# Designing a minibinder against a type 12 methyltransferase

The target was a type 12 methyltransferase from Actinomycetes, or possibly one domain of it: MLAEAMVHVGRRLVRNYPPLGREYFARRVWNGFRYDTSSLGGPEIRDNEQRVVDLITQYGQDAGRTLEFGCGPGVYLEAVATHTPVPEIVGVDVSAKTLEVARRRVNDDSRLRLVNGDFWADLELGKADVVICANAIHHLGRVRDVIERLMSFVRPGGVLIGNVWTMDHYHEYQRNVHGEMRHLGRSALFLANAMLLRASDGRVHWGSYRSQILYAKEVDEVLRGVGHEVLYRSNTRYLSGFAVRR

The starting design was a 93-residue minibinder: HRHDDDDDERIEEILVAIFEFLLPIFSAASSSSSDREEFLEFIDEFLDDIRDLFKRAGISREALKKLFREFLSVVRSHNDPDLEDLVRRFINR

In silico complex, binder last:
């Protein structure tokens, strides 16, 4: 109840300000311990991970190049390397420390290139036959804007594979992963950030992704508006998953 | 840009009010020894986040120390030596 109220109020306070998630994401990754790669979820989280792996396997067989944004410690890069014959795999993340984990996870596969960079920067990556962005979209910016930019990296006839956390059961998930105390504290920090942003007219803040999390119904609306064929759609308890052909 | 001491003072006032409002709530949620450790870790993270925020915003170390002294005043009413020591550590940095 209290955490729900704080997040609700905070989201309303900042709704008219530019998306701030990218700065928050970069700072939390820099702090290291808060960007935890543990597969802490129960069966629901493992099921969602498997759904992404299945899509990679299904759509990656003929790819000349696969690109993942927000690759983190390389769970899906490993799936690409293991389940597809693609000759070039590119992983992008803002954290050099996390990319070292990714390199080790994929056993220094010679097909793998890791790029330390900001999603919104010009990294001269080129296009790919399969583009992946999973568990990262709401951290990068507004979901619609992130998906539009992701599609710009997809070659004609290629596929975007992704998922995004949804608001529908957000508080339940946060309590399950972090515990009641941490969830309350993280909700309080979000409210504080929202109040500082409002009081300073956008000058003082440390970012926030919570205003960028959509309800599953809203993700459906975004995907209907992309102007490309939706090959796969799922709405699970915590995540919306999709594959979109360019 | 010069946003004078008035802006910094307003930010300070907001943060003190938030801290004063939230501290009893977190304290009440901290009923077991593991909850207690998580509470202190949360407060440590909160103070560290504020320090990083002020550094990024170009707000002076003196303003930050003033804020943490105000936090210390709030904490003293809670008779909590571990929490008091924690806040003092950030003042002395």
């Amino acid at each position: 109840m209290l955490a729900e109220a704080m997040v609700h109020v905070g989201r309303r306070l900042v709704r008219n300000y530019p998306p701030l998630g990218r700065e928050y994401f970069a700072r939390r990754v820099w702090n290291g311990f808060r960007y935890d790669t543990s597969s802490l979820g129960g069966p629901e989280i493992r099921d969602n991970e498997q759904r992404v792996v299945d899509l990679i396997t299904q759509y990656g067989q003929d790819a000349g190049r696969t690109l993942e944004f927000g690759c983190g410690p390389g769970v899906y890069l490993e799936a690409v390397a293991t389940h597809t014959p693609v000759p070039e795999i590119v992983g992008v993340d803002v954290s050099a420390k996390t990319l070292e984990v990714a390199r080790r996870r994929v056993n220094d596969d010679s097909r793998l290139r890791l790029v330390n960079g900001d999603f919104w920067a010009d990294l001269e990556l080129g296009k790919a036959d399969v583009v992946i962005c999973a568990n990262a979209i709401h951290h990068l910016g507004r979901v619609r804007d992130v998906i539009e930019r992701l599609m710009s990296f997809v070659r004609p006839g290629g596929v975007l594979i992704g998922n995004v956390w949804t608001m529908d059961h957000y508080h339940e998930y946060q309590r399950n992963v972090h515990g009641e105390m941490r969830h309350l504290g993280r909700s309080a920090l979000f409210l504080a950030n929202a109040m500082l942003l409002r009081a300073s007219d956008g000058r003082v803040h440390w970012g926030s992704y919570r205003s960028q999390i959509l309800y599953a119904k809203e993700v459906d609306e975004v995907l209907r508006g992309v102007g490309h064929e939706v090959l796969y759609r799922s709405n699970t308890r915590y995540l919306s998953g999709f594959a979109v052909r360019r | 840009h010069r946003h004078d001491d008035d802006d910094d003072e307003r930010i300070e006032e907001i943060l003190v009010a938030i801290f004063e409002f939230l501290l009893p709530i977190f304290s009440a949620a901290s009923s077991s020894s593991s909850d207690r450790e998580e509470f202190l870790e949360f407060i440590d993270e909160f103070l560290d986040d504020i320090r990083d925020l002020f550094k990024r915003a170009g707000i002076s170390r003196e303003a930050l120390k003033k804020l943490f002294r105000e936090f210390l005043s709030v904490v003293r009413s809670h008779n909590d030596p571990d929490l008091e020591d924690l806040v003092r550590r950030f003042i002395n940095r």

The site centred on a helical stretch of the target from H178 to S200 and the following loop, R203 to W206, with contributions from residues nearer the N-terminus. It mixed hydrophobic side chains, such as L189 and L196, with several arginines, and two binder helices lay against it. All structures were computed, and every outcome came from scoring those modelled interfaces rather than from measurement. Each step made substitutions in the reference, the best binder up to that point.

Step 1. I11V left predicted binding essentially unchanged and was not kept. Valine touched the target's L196 and V204 just as isoleucine had, suggesting that this helix 1 position could spare a carbon.

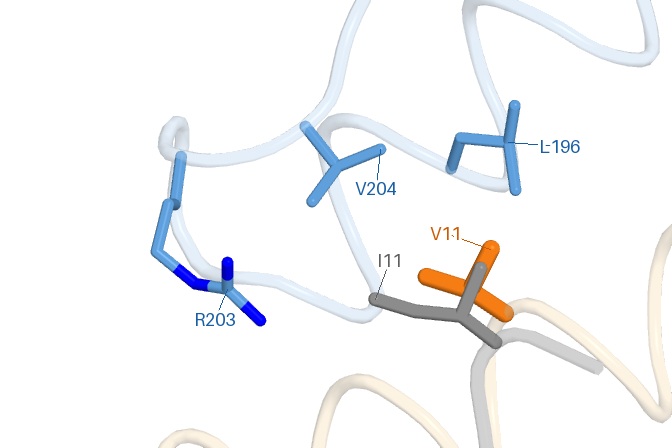
I11V beside target L196, R203 and V204, with the old side chain gray, the new one orange and target residues blue. In every panel, a dashed line is a polar contact in that particular model; a bond that most other predictions lack is treated as absent in the text.

Step 2. I18R+F39L+E41D was inferior by the score and was dropped. Binder I18 had rested on target A192, and E41 had paired with target R182, while F39 had no regular partner. The variant could not be placed reliably; a long, charged arginine facing alanine was one possible cause.

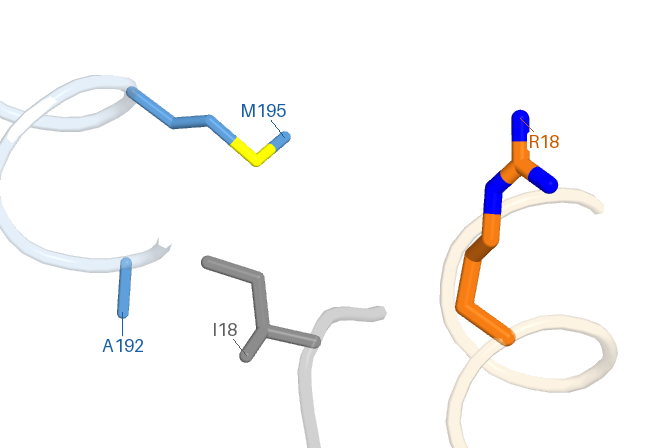
I18R near target A192 and M195, overlaid on the earlier pose.

Step 3. L15K+F42Y+E45Y reduced predicted binding and was discarded. The original residues had met target L196, G185 and L189, and R34, respectively. No dependable arrangement emerged, though lysine's charge plausibly suited the hydrophobic L196 poorly.

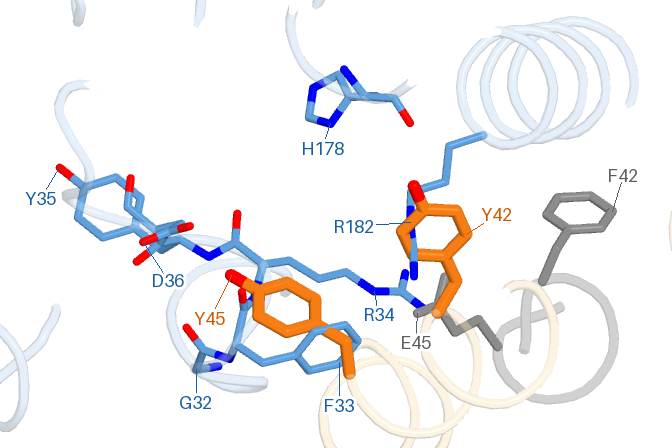
E45Y and F42Y near target R34, H178 and R182, overlaid on the earlier pose.

Step 4. A29Y was expected to enhance affinity and entered the reference. Alanine had reached only target M181, whereas tyrosine also lay against E180. The ring probably covered surface that a methyl group left open.

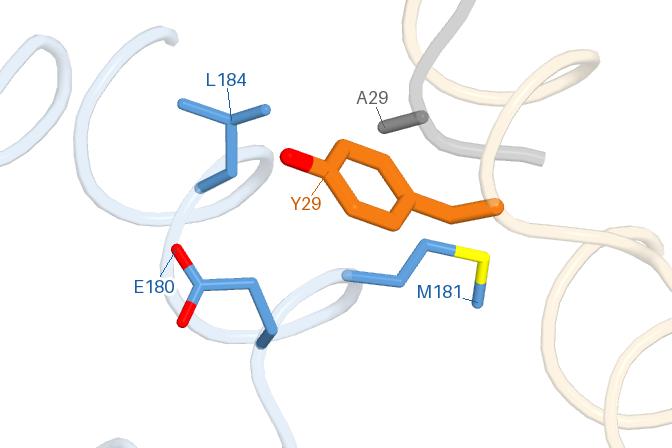
A29Y with target E180, M181 and L184.

Step 5. F42Y+F46L+I50V was far inferior by the score and was rejected. Along helix 2, both phenylalanines had contacted target L189, and I50 had touched target W206. Adding a hydroxyl and shrinking two side chains may have spoiled that packing, but the modelled complex was too uncertain to tell.

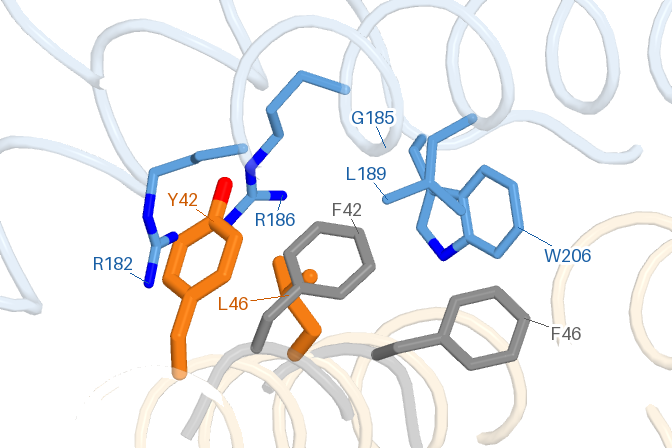
F42Y and F46L near target G185, L189 and W206, overlaid on the earlier pose.

Step 6. L15N+E45D+L53Y greatly reduced predicted binding, so the reference stood. Binder L15 had met target L196, E45 had formed a salt bridge with target R182, and L53 had nestled against the loop. Greater polarity at both leucine positions may have hurt, although no trustworthy placement was available to show it.

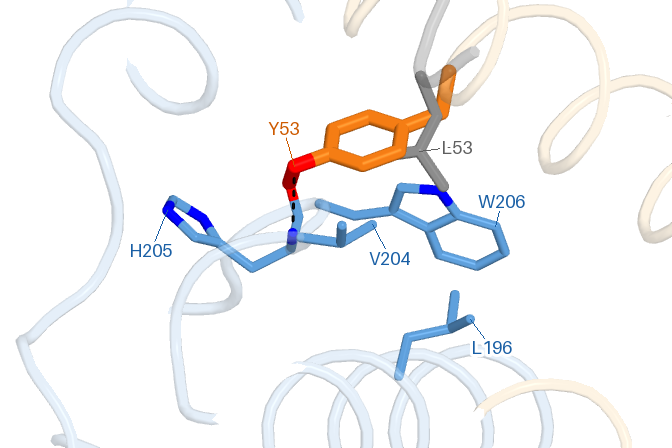
L53Y among target L196, V204, H205 and W206.

Step 7. D7S+L15I+F21N was expected to reduce affinity sharply and was set aside. Binder D7 had paired with target R203, L15 had touched L196, and F21 had reached L2 and M6. The new contacts were uncertain, but losing a charge, reshaping a leucine and removing a ring could each have contributed.

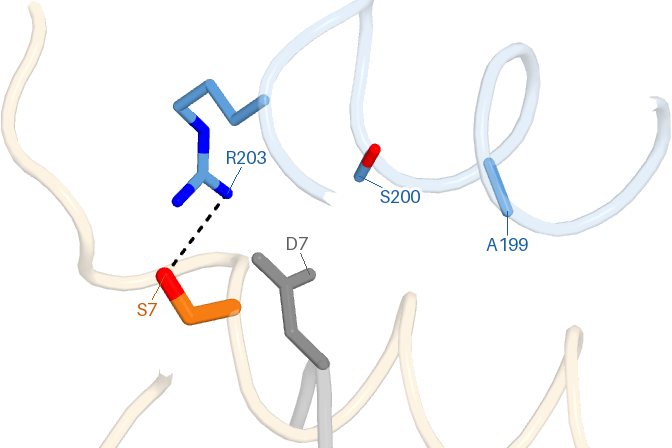
D7S beside target A199, S200 and R203.

Step 8. I11L+Y29L+L53F scored as far inferior and was not kept. Binder I11 and L53 had shared target V204, while Y29 had covered target E180 and M181. The variant found no convincing position despite its hydrophobic replacements, suggesting that shape mattered too.

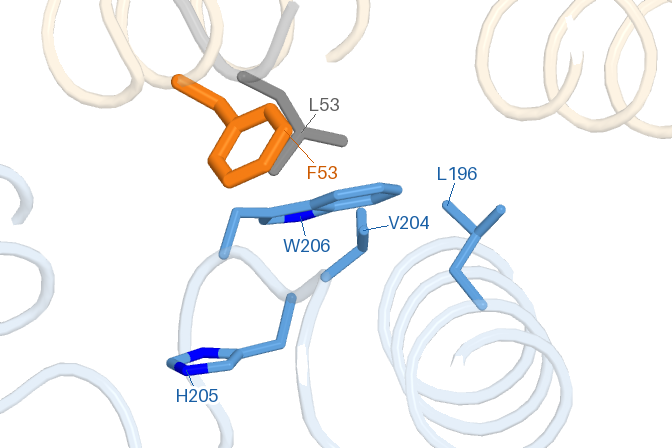
L53F with target L196, V204, H205 and W206.

Step 9. I18T greatly improved predicted binding and was carried forward. Threonine retained the contact with target A192, and binder F21 gained one with target A188. A smaller side chain may have let helix 1 settle closer to these alanines, though the contacts hardly explained so large a gain.

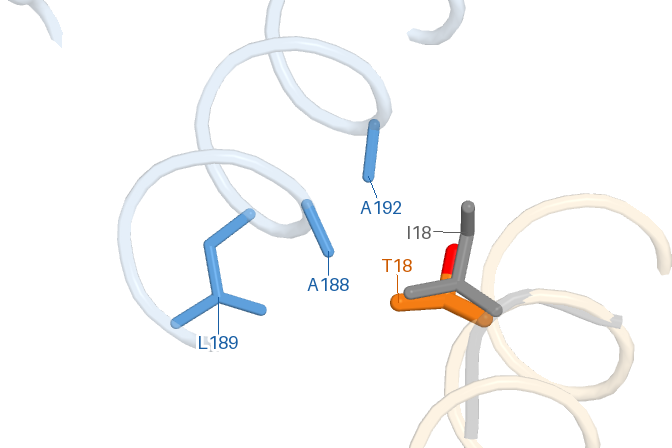
I18T facing target A188, L189 and A192.

Step 10. A57F was level by the score and was not adopted. Alanine had only grazed target R203 and V204, whereas phenylalanine leaned on both. Binder D49 also switched its salt bridge from target R27 to R28. Fuller contact with the loop brought no net benefit here.

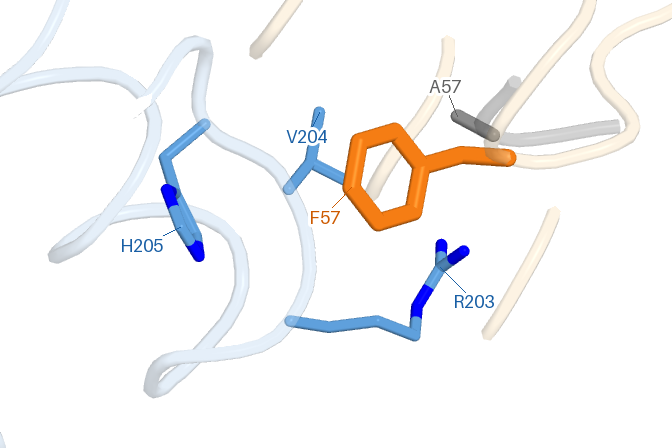
A57F beside target R203, V204 and H205.

Step 11. R10F+R56S+A57H strongly reduced predicted binding and was dropped. Binder R10 had touched target A199, R56 had paired with target E23 while close to the like-charged R27, and A57 had skimmed the loop. Without a reliable model of the variant, the loss could not be traced to one substitution.

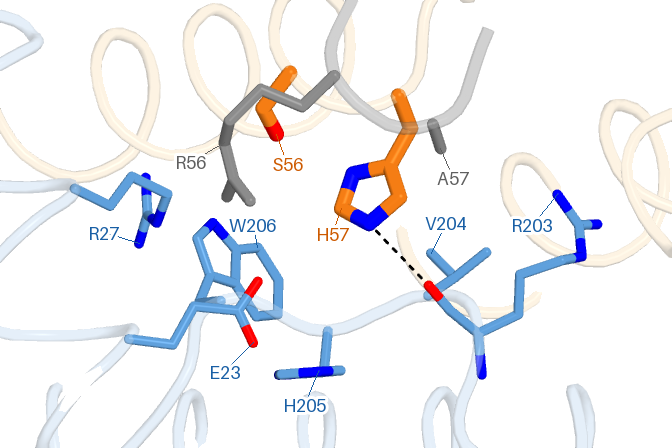
A57H and R56S with target E23, R27 and R203 to W206.

Step 12. D7E+D49L+A57H was superior by the score and became the reference. E7 preserved the salt bridge to target R203. L49 gave up the bridge to target R27 but kept the packing and backbone hydrogen bond with W206, while H57 settled against target V204. Leucine may have suited the tryptophan better than aspartate did, but its effect was not isolated.

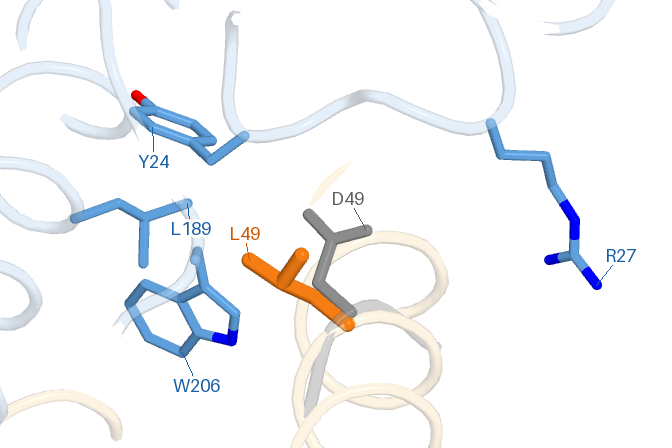
D49L near target Y24, R27, L189 and W206.

Step 13. R10K made no appreciable difference to predicted binding, and arginine stayed. Lysine still touched target A199 but lost the hydrogen bond to its backbone. That bond was perhaps minor, or offset by a new salt bridge between binder E41 and target R182.

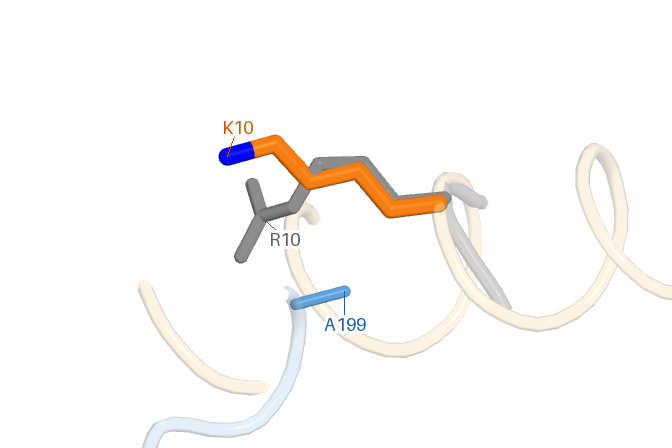
R10K next to target A199.

Step 14. L53E was expected to reduce affinity severely and was rejected. Leucine had fitted against target V204, H205 and W206; with glutamate, the binder had no clear placement. Burying a charge against valine and tryptophan was the likely cost.

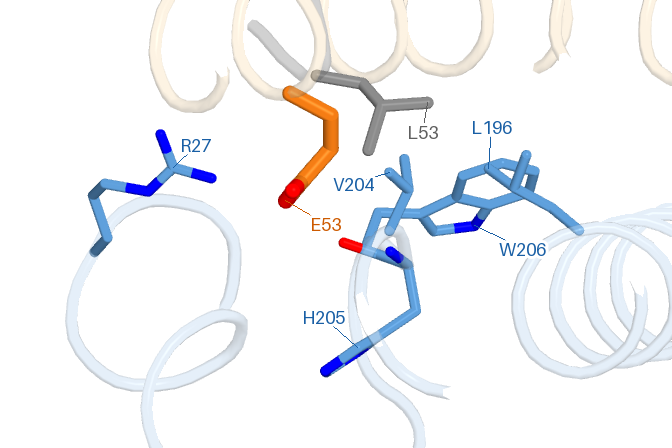
L53E with target R27, L196 and V204 to W206.

Step 15. E7D+T18L+F21V was far inferior by the score and was discarded. D7 kept the contacts with target S200 and R203, and L18 reached target A188 as well as A192, but V21 lost the ring's hold on target L2, M6 and A188. That loss, or renewed bulk at position 18, seemed the likeliest explanation.

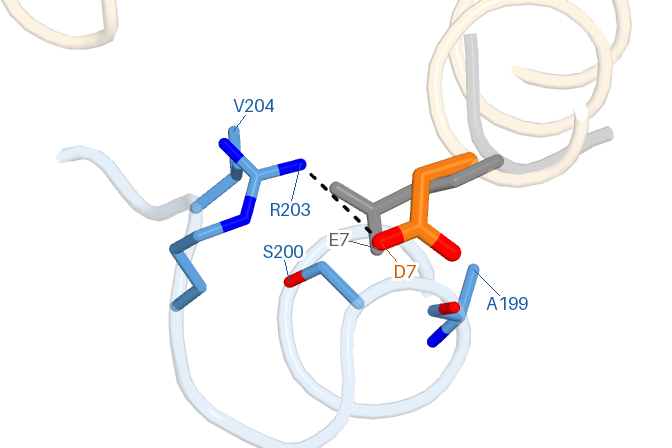
E7D near target S200, R203 and V204.

Step 16. D8E+E13K+I50V improved predicted binding, and all three were retained. Positions 8 and 13 had no consistent target partner before or after, and position 50 still only brushed target W206. Binder R56 gained a contact with target Y24, but the reason for the improvement remained unclear.

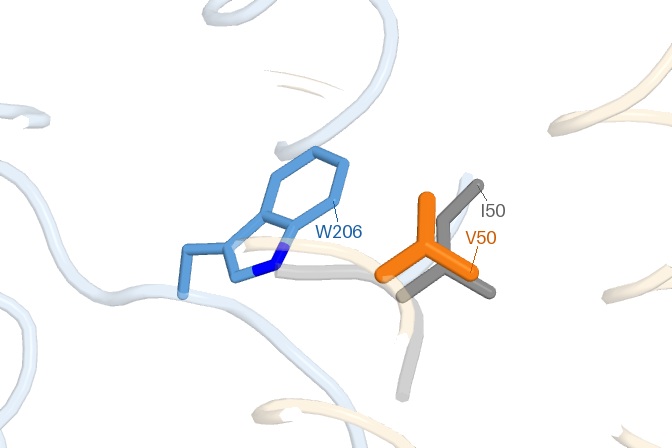
I50V beside target W206.

Step 17. R10K+Y29K+E38D left predicted binding about the same and was not carried forward. K10 lacked the hydrogen bond to target A199, K29 kept target M181 but lost E180 and L184, and D38 maintained the bridge to target R182. New packing elsewhere, including binder F26 against target M181, may have compensated.

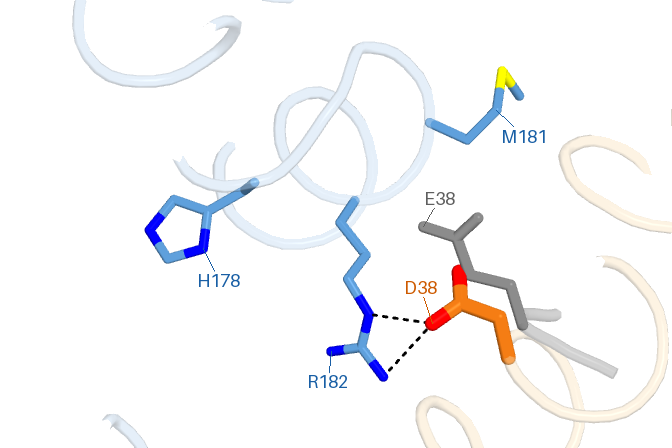
E38D with target H178, M181 and R182.

Step 18. E45R was expected to reduce affinity and was not kept. Glutamate had touched target R34 and paired with R182; arginine instead met target V29 and hydrogen-bonded to the backbone of R28. Binder E38 and F39 also lost target M181, suggesting that the charge reversal had shifted helix 2.

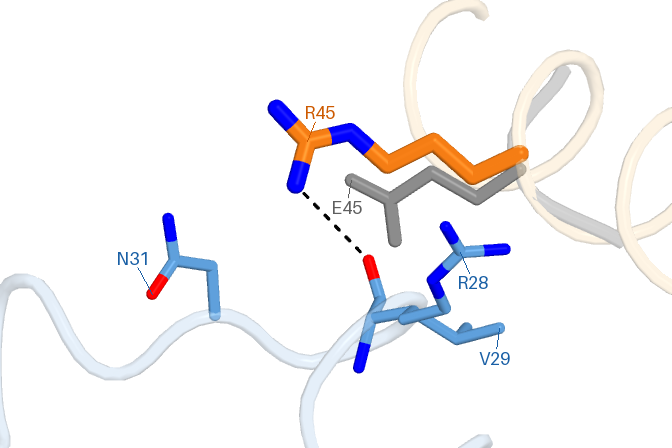
E45R near target R28, V29 and N31, with the old binder overlaid on the new pose.

The best design came from step 16. It carried D7E+D8E+E13K+I18T+A29Y+D49L+I50V+A57H, had a confidently predicted interface and was far superior to the start by the score.

Its sequence was: HRHDDDEEERIEKILVATFEFLLPIFSAYSSSSSDREEFLEFIDEFLDLVRDLFKRHGISREALKKLFREFLSVVRSHNDPDLEDLVRRFINR

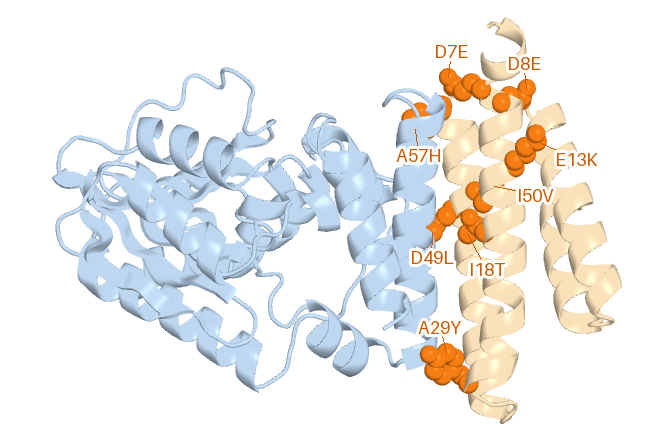
The final complex, with the target pale blue, the binder pale orange and side chains that differ from the start as orange spheres.

Overall, the predictions favored a closely fitting hydrophobic face across two binder helices. On helix 1, I11, I14 and L15 gathered around target L196, and F21 reached target L2, M6 and A188. On helix 2, F42 and F46 covered target L189, while L49 and L53 met target W206. Single substitutions gave the clearest preferences: a small threonine at 18 opposite target A192, tyrosine over alanine at 29, and leucine over glutamate at 53. Lysine at 29 was tolerated alongside other changes, so reach may have mattered more there than the ring.

Around that face, the predictions favored acidic binder residues opposite target arginines: E7 at R203, D52 at R28, and E38, E41 and E45 at R182. They argued against a negative charge at 53 and a positive one at 45. More tentatively, since these changes came only in combinations, they also disfavored polar residues at 15 and replacing the phenylalanines at 21, 42 and 46.